A phenylalanine on one of the target's strands, with a tyrosine and arginines nearby, gives this site its mix of aromatic surface and positive charge. The target is a TonB C-terminal domain-containing protein from an unclassified Flavobacterium, possibly just one domain of it, and the binder is a nanobody. All structures and effects here are computed, and none has been confirmed by experiment.

Target sequence: MKTKLIPFLLFITLSCANCLAQSKSCDTIYDSKEIKAHYKKGELELNKFVIKQLLPIIGQCKENSSISSLFMYLTIDSKGKIIDVRFTRAKLSETCKAELKKELLTMKGWQPAILNNQPVCSIYLLPIHCLKRQ

Starting nanobody: QVQLQESGGGLVQPGGSLRLSCAASGDTSGIILMGWYRQSPGKQRELVATIDDDDSMDHVYSVKGRFTISRENAKNAWYLQMNSLKPEDTGVYYCHAINDYLQESWGQGTQVTVSS

The predicted pose of the binder on its target:
Amino acid sequence: MKTKLIPFLLFITLSCANCLAQSKSCDTIYDSKEIKAHYKKGELELNKFVIKQLLPIIGQCKENSSISSLFMYLTIDSKGKIIDVRFTRAKLSETCKAELKKELLTMKGWQPAILNNQPVCSIYLLPIHCLKRQ
Amino acid sequence: QVQLQESGGGLVQPGGSLRLSCAASGDTSGIILMGWYRQSPGKQRELVATIDDDDSMDHVYSVKGRFTISRENAKNAWYLQMNSLKPEDTGVYYCHAINDYLQESWGQGTQVTVSS
């Protein structure tokens, strides 16, 4: 029994090379107020990810300053992939930023912003309020 | 509330330069992100550049190397230096701010026209 299916599978693998070229799709970042980028499972599941995956990394950041809040700017491409992360409001070491960015860049389950019925690149602002007793 | 006022727009020849200014007033101590957007005729409003309260800057690819965002803390102002202007840079430029309650503020816009 000969392997006619193997040549067909090789054609499928060759088509995947074009997927890597699409990782650079954010030449334009839009102010989309029609449908914003969002986490598909909703805010509660996003918060669970923050608590379980991000807060432990923040807790290992050895800065002497008290971190009461941290804002992260997620660049979400037209395929719902996080392709960049920026940090503001908190003095984080570069090592801490790199670890947080690494965790966020592997995240799945984001939906892109929609503008004129097309998925577009946008920025999602993710606030993190570190625990402070009120 | 934060109030934003742009200035510095105008008519310029291709290859020329302009400097846009945004002055912020009101409760400016809470601003965490400042930026510039533009809207070209028949297009949607798009990001140009941002600067945060830690002076980290970002510029979109189409303007990188030509435009520079900066800010002046003492004046509650930020600026867009635009060099090597092209006709496709024509549009209304809006300054933009986000505070630590995630409220957005927008200026009224300033016209930039790049035409020979």

Numbering runs sequentially along each chain, not by an antibody scheme. Edits are always in the nanobody, and each design is compared with the current lead, initially the starting sequence.

What does I32M+L102V do, given that I32 in CDR1 rests against target F71 and R89, and L102 in CDR3 against target F71, L125 and P127?

Prediction: Binding is about unchanged, and the starting sequence remains the current lead. M32 trades R89 for L125, while the shorter V102 loses F71. Hydrophobic contact seems to be redistributed with little net gain.

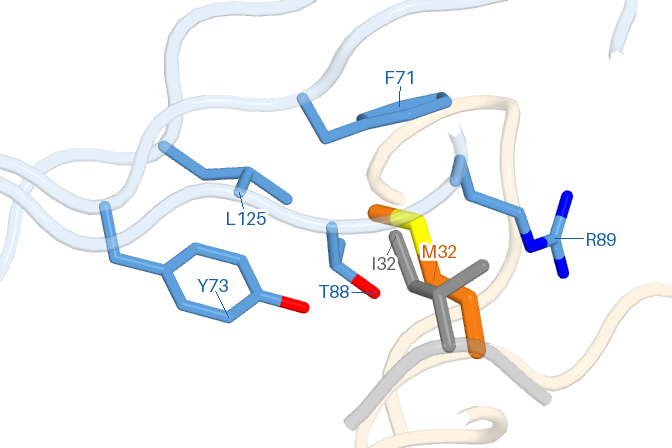
I32M beside target F71, R89 and L125, with the old side chain gray, the new one orange and target residues blue. Only one of the repeated predictions is pictured each time, with dashes for its possible hydrogen bonds; only those that persist from model to model count as bonds in the text.

How does G30S+D100E+L102M fare? G30 in CDR1 grazes target R89, D100 in CDR3 meets F71 and forms a salt bridge with R89, and L102 covers F71, L125 and P127.

Prediction: Predicted affinity rises, and all three edits enter the current lead. S30 and E100 keep their predecessors' contacts, M102 loses F71, and nanobody I31 gains a backbone hydrogen bond to R89. Glutamate's longer reach may suit the arginine, but no edit can be credited separately.

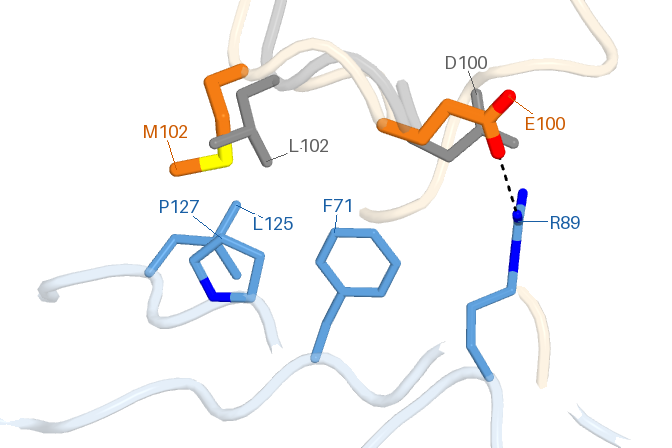
L102M and D100E with target F71, R89, L125 and P127.

What comes of I32V+S56L? I32 now touches target F71, R89 and L125 and makes a backbone hydrogen bond to Y73; S56 in CDR2 makes one to R86.

Prediction: This design is predicted to bind more weakly and is set aside. Both backbone bonds survive, V32 loses L125, and L56 lies against R86. Either the lost packing or a greasy leucine beside a charged residue could be responsible.

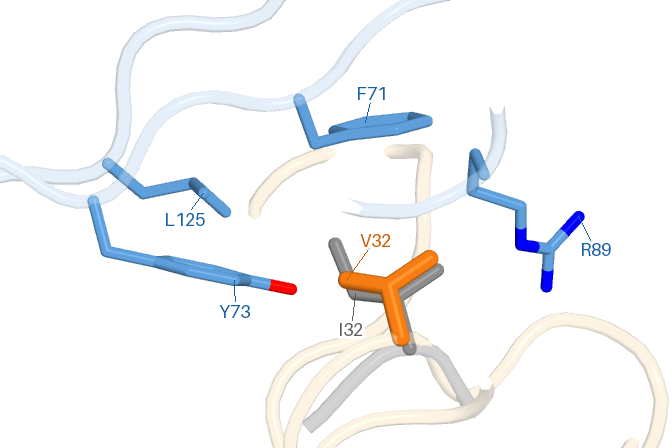
I32V with target F71, Y73, R89 and L125.

M57 in CDR2 only brushes target R86. What follows from M57Q?

Prediction: Predicted binding is improved, and Q57 joins the current lead. A backbone hydrogen bond to R86 now involves position 57 instead of S56. Nanobody Y61 settles against target I29 and I123, and D58 is no longer close to the like-charged target D84, though nanobody D54 loses a salt bridge to K91. The benefit may come from this resettling of the loop.

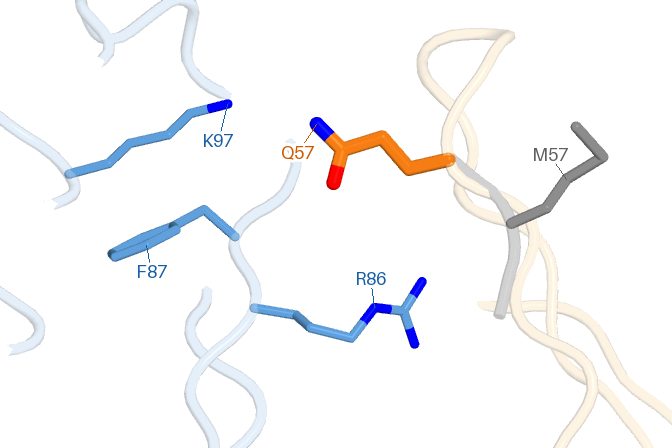
M57Q with target R86, F87 and K97.

H59 in CDR2 leans on target R86. What is the effect of H59F?

Prediction: Predicted affinity falls sharply, so histidine stays. F59 finds no lasting partner, nanobody Y61 leaves target I29 and I123, and D58 is back near target D84. Phenylalanine offers a ring without histidine's hydrogen-bonding nitrogens, which may matter beside this arginine.

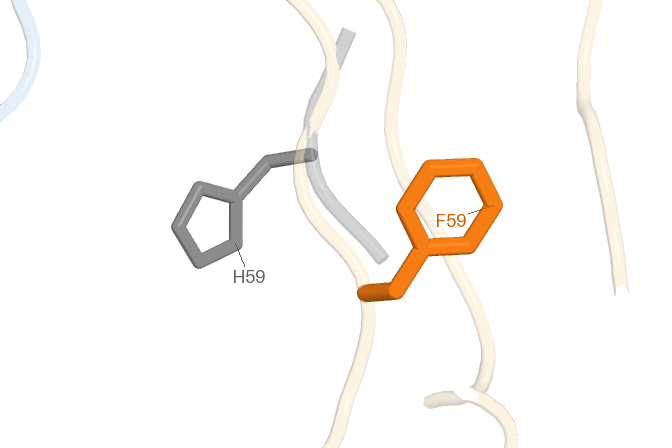
H59F, with the old binder laid onto the new pose and no target residue near enough to draw.

M102 in the current lead touches target F71, L125 and P127. What happens with the reversal M102L?

Prediction: Predicted binding barely moves, and M102 is kept. Leucine covers the same residues, so this nonpolar patch appears to accept either side chain. That hints that the earlier gain owed more to G30S or D100E.

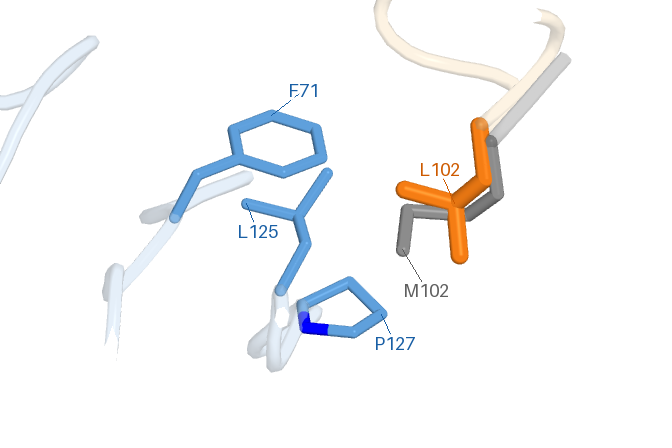
M102L with target F71, L125 and P127.

And I32V alone, where isoleucine sits against target F71 and R89?

Prediction: The edit is predicted to be tolerated but is not adopted. Valine keeps both contacts and adds a backbone hydrogen bond to T88. This casts suspicion on S56L in the earlier pair, although the current lead has changed since.

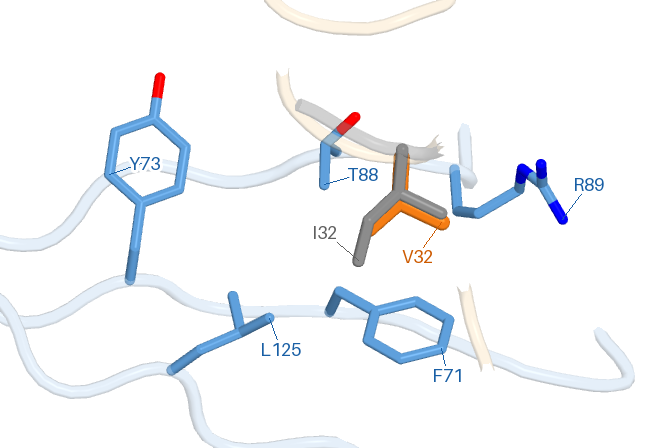
I32V with target F71, Y73, T88, R89 and L125.

What about D52A+Q57T+M102L? D52 in CDR2 forms a salt bridge with target R86 and touches T88, Q57 has its backbone bond to R86, and M102 covers F71, L125 and P127.

Prediction: The design is predicted to bind much more weakly and is dropped. A52 and T57 hardly reach the target, losing their bonds to R86, and nanobody Y61 leaves I29 and I123. L102 keeps its contacts and was neutral alone, so the CDR2 edits are the likelier cause.

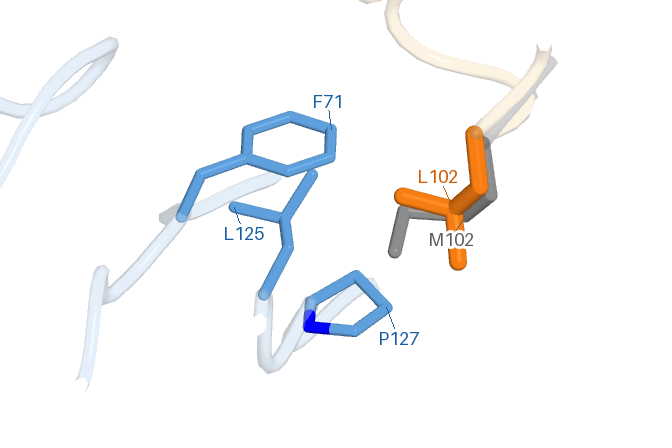
M102L with target F71, L125 and P127.

Where does I31N+I98V lead, when I31 in CDR1 makes a backbone hydrogen bond to target R89 and I98 in CDR3 rests on target L125?

Prediction: The pair is predicted to be advantageous, and both edits are carried forward. N31 and V98 make the same contacts as before, leaving the gain unexplained and impossible to assign to either.

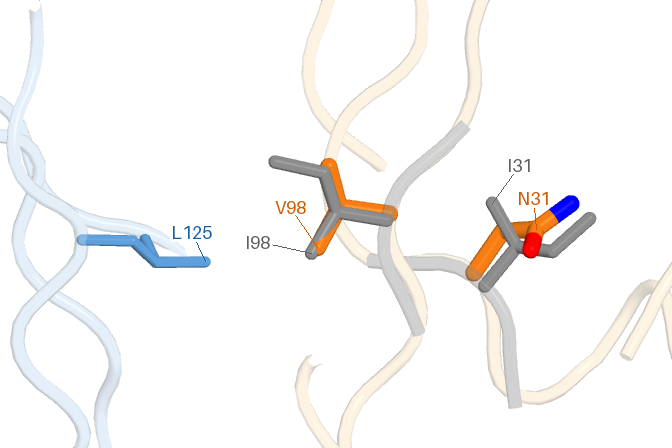
I31N and I98V, with target L125.

How does N31I+D52A+D58A compare? N31 holds the backbone bond to target R89, D52 lies against T88, and D58 in CDR2 just grazes R86.

Prediction: Predicted binding is greatly reduced, and the current lead stands. I31 keeps the backbone bond, A52 scarcely meets T88, and A58 has no stable contact. D52A has now featured in two large losses, which is suggestive, but it has not been tested alone.

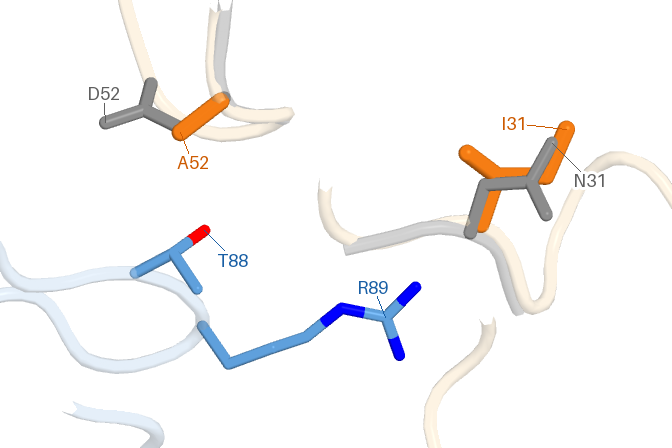
D52A and N31I with target T88 and R89, the old binder laid onto the new pose.

Q57 now hydrogen-bonds to the backbone of target F87. What does Q57T do by itself?

Prediction: Predicted affinity falls, so glutamine remains. Threonine loses that bond and only skims R86, while nanobody D58 again approaches target D84. It is probably too short to stand in for glutamine's polar tip.

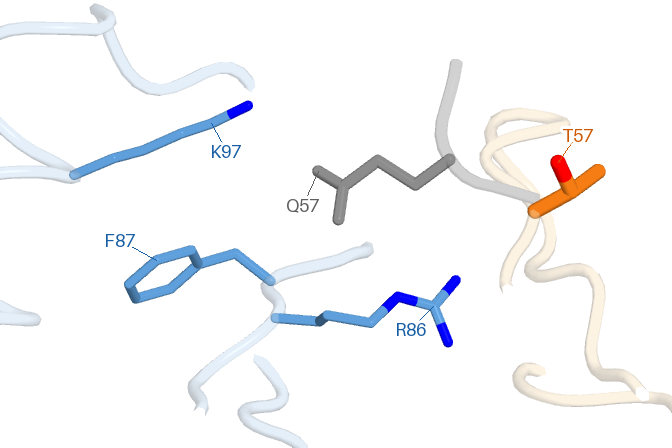
Q57T with target R86, F87 and K97.

D58 has only a glancing contact with target R86. What results from D58T?

Prediction: The edit is predicted to be severely damaging and is discarded. T58 actually gains a hydrogen bond to R86, so the contacts do not explain the loss. Its branched side chain might strain the loop.

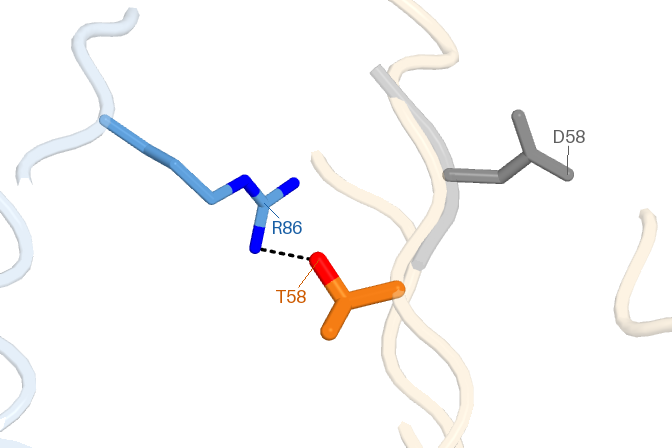
D58T with target R86, the old binder laid onto the new pose.

And D58A alone, replacing that same aspartate at the edge of target R86?

Prediction: This design is predicted to bind more tightly and becomes the current lead. A58 makes no consistent contact, but framework L47 gains target I123, while nanobody D53 loses some packing on R89. Removing the charge cannot be the whole story, since threonine does that too; small size may matter. The earlier loss with N31I+D52A+D58A now points toward the other edits.

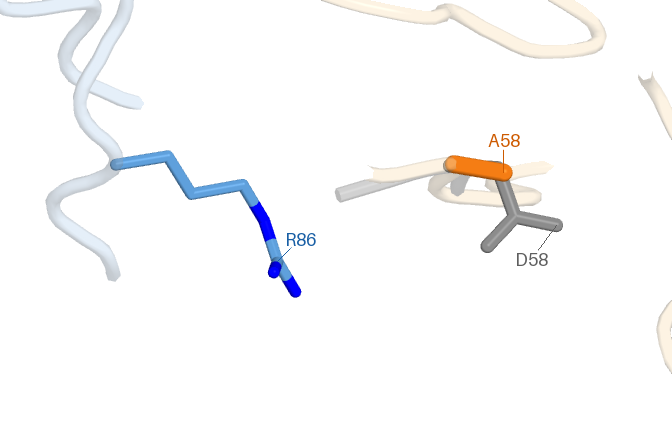
D58A with target R86.

With A58 in place, Q57 merely brushes target K97. How does Q57T fare in this setting?

Prediction: Predicted binding is reduced by a wide margin, and Q57 stays. T57 skims R86, and nanobody I32 loses its hold on target T88, forming a backbone bond to Y73 instead. Given how little Q57 touches, it may act by shaping CDR2.

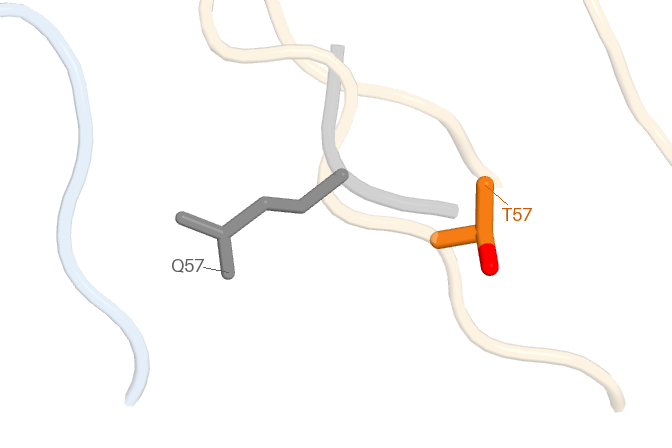
Q57T, with the old binder laid onto the new pose and no target residue within drawing range.

E100 lies against target F71 and forms a salt bridge with R89. What does E100L bring?

Prediction: Predicted affinity drops steeply, and the edit is rejected. Leucine loses the salt bridge and makes only faint contact with F71, R89 and H129. Nanobody N31 and I32 also lose their backbone bonds to R89 and T88, suggesting that the acid helps hold CDR1 against the target.

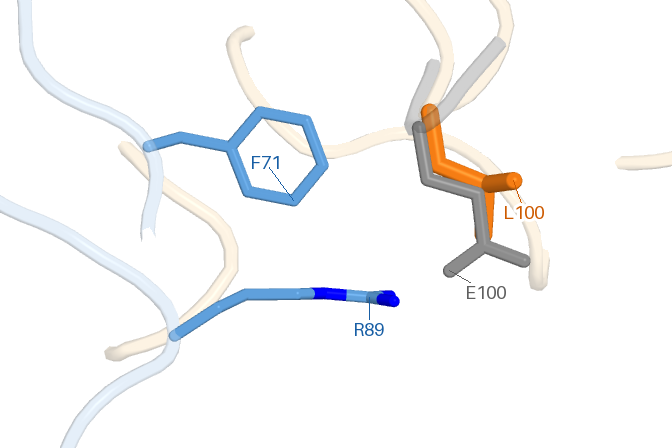
E100L with target F71 and R89.

S56 has no steady partner in the current lead. What is the outcome of S56D?

Prediction: Predicted binding is essentially unchanged, so serine is retained. D56 forms a salt bridge with target R86, but nanobody I32 loses T88 and L47 loses I123. Gains and losses may simply cancel.

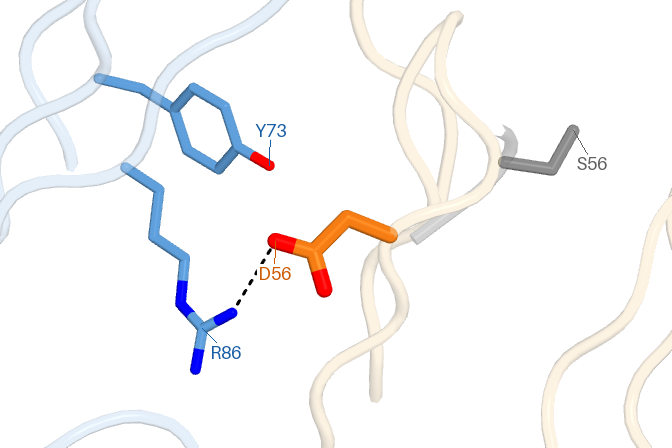
S56D with target Y73 and R86, the old binder laid onto the new pose.

What happens with I32F+D53E+E104V? I32 nestles among target F71, T88 and R89. D53 in CDR2 makes a backbone bond to T88 and a salt bridge to R89. E104 in CDR3 pairs with target K36 but sits near the like-charged D31.

Prediction: The design is predicted to bind far more weakly and is not kept. No reliable bound arrangement emerges, so its contacts cannot be read. Crowding by F32, a misplaced acid at 53 and the removal of K36's partner are all possible causes.

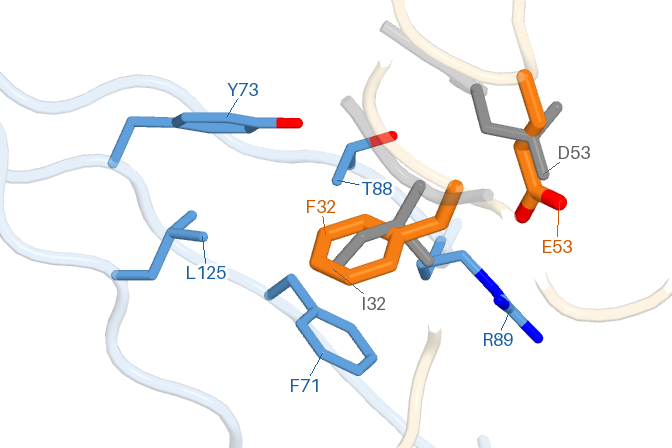
I32F and D53E with target F71, Y73, T88, R89 and L125.

The best design overall carries G30S+I31N+M57Q+D58A+I98V+D100E+L102M. Its interface is modelled with confidence, and it is predicted to bind far more tightly than the starting nanobody.

Final sequence: QVQLQESGGGLVQPGGSLRLSCAASGDTSSNILMGWYRQSPGKQRELVATIDDDDSQAHVYSVKGRFTISRENAKNAWYLQMNSLKPEDTGVYYCHAVNEYMQESWGQGTQVTVSS

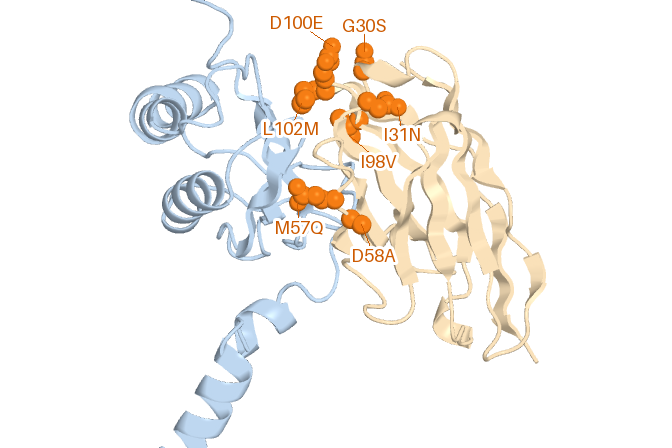
The final complex, with the target pale blue, the binder pale orange and side chains that differ from the start as orange spheres.

For this target, the predictions favor medium-sized nonpolar side chains at nanobody positions 32, 98 and 102, covering target F71, L125 and P127. Isoleucine or valine serves at 32, and methionine or leucine at 102. Target R89 is met by acids at 53 and 100 and by backbone bonds from CDR1. Along target R86 to T88, the favored CDR2 keeps D52, glutamine at 57, histidine at 59 and a small alanine at 58. Framework R45 and L47, never edited, pair their backbones with target D31 and I29.

The predictions argue against leucine at 100, phenylalanine at 59 and threonine at 57 or 58. Alanine at 52, leucine at 56 and phenylalanine at 32 are suspect, though seen only in combinations. An extra bond to target R86 does not by itself raise predicted affinity; preserving the fit of the surrounding loops appears to matter more.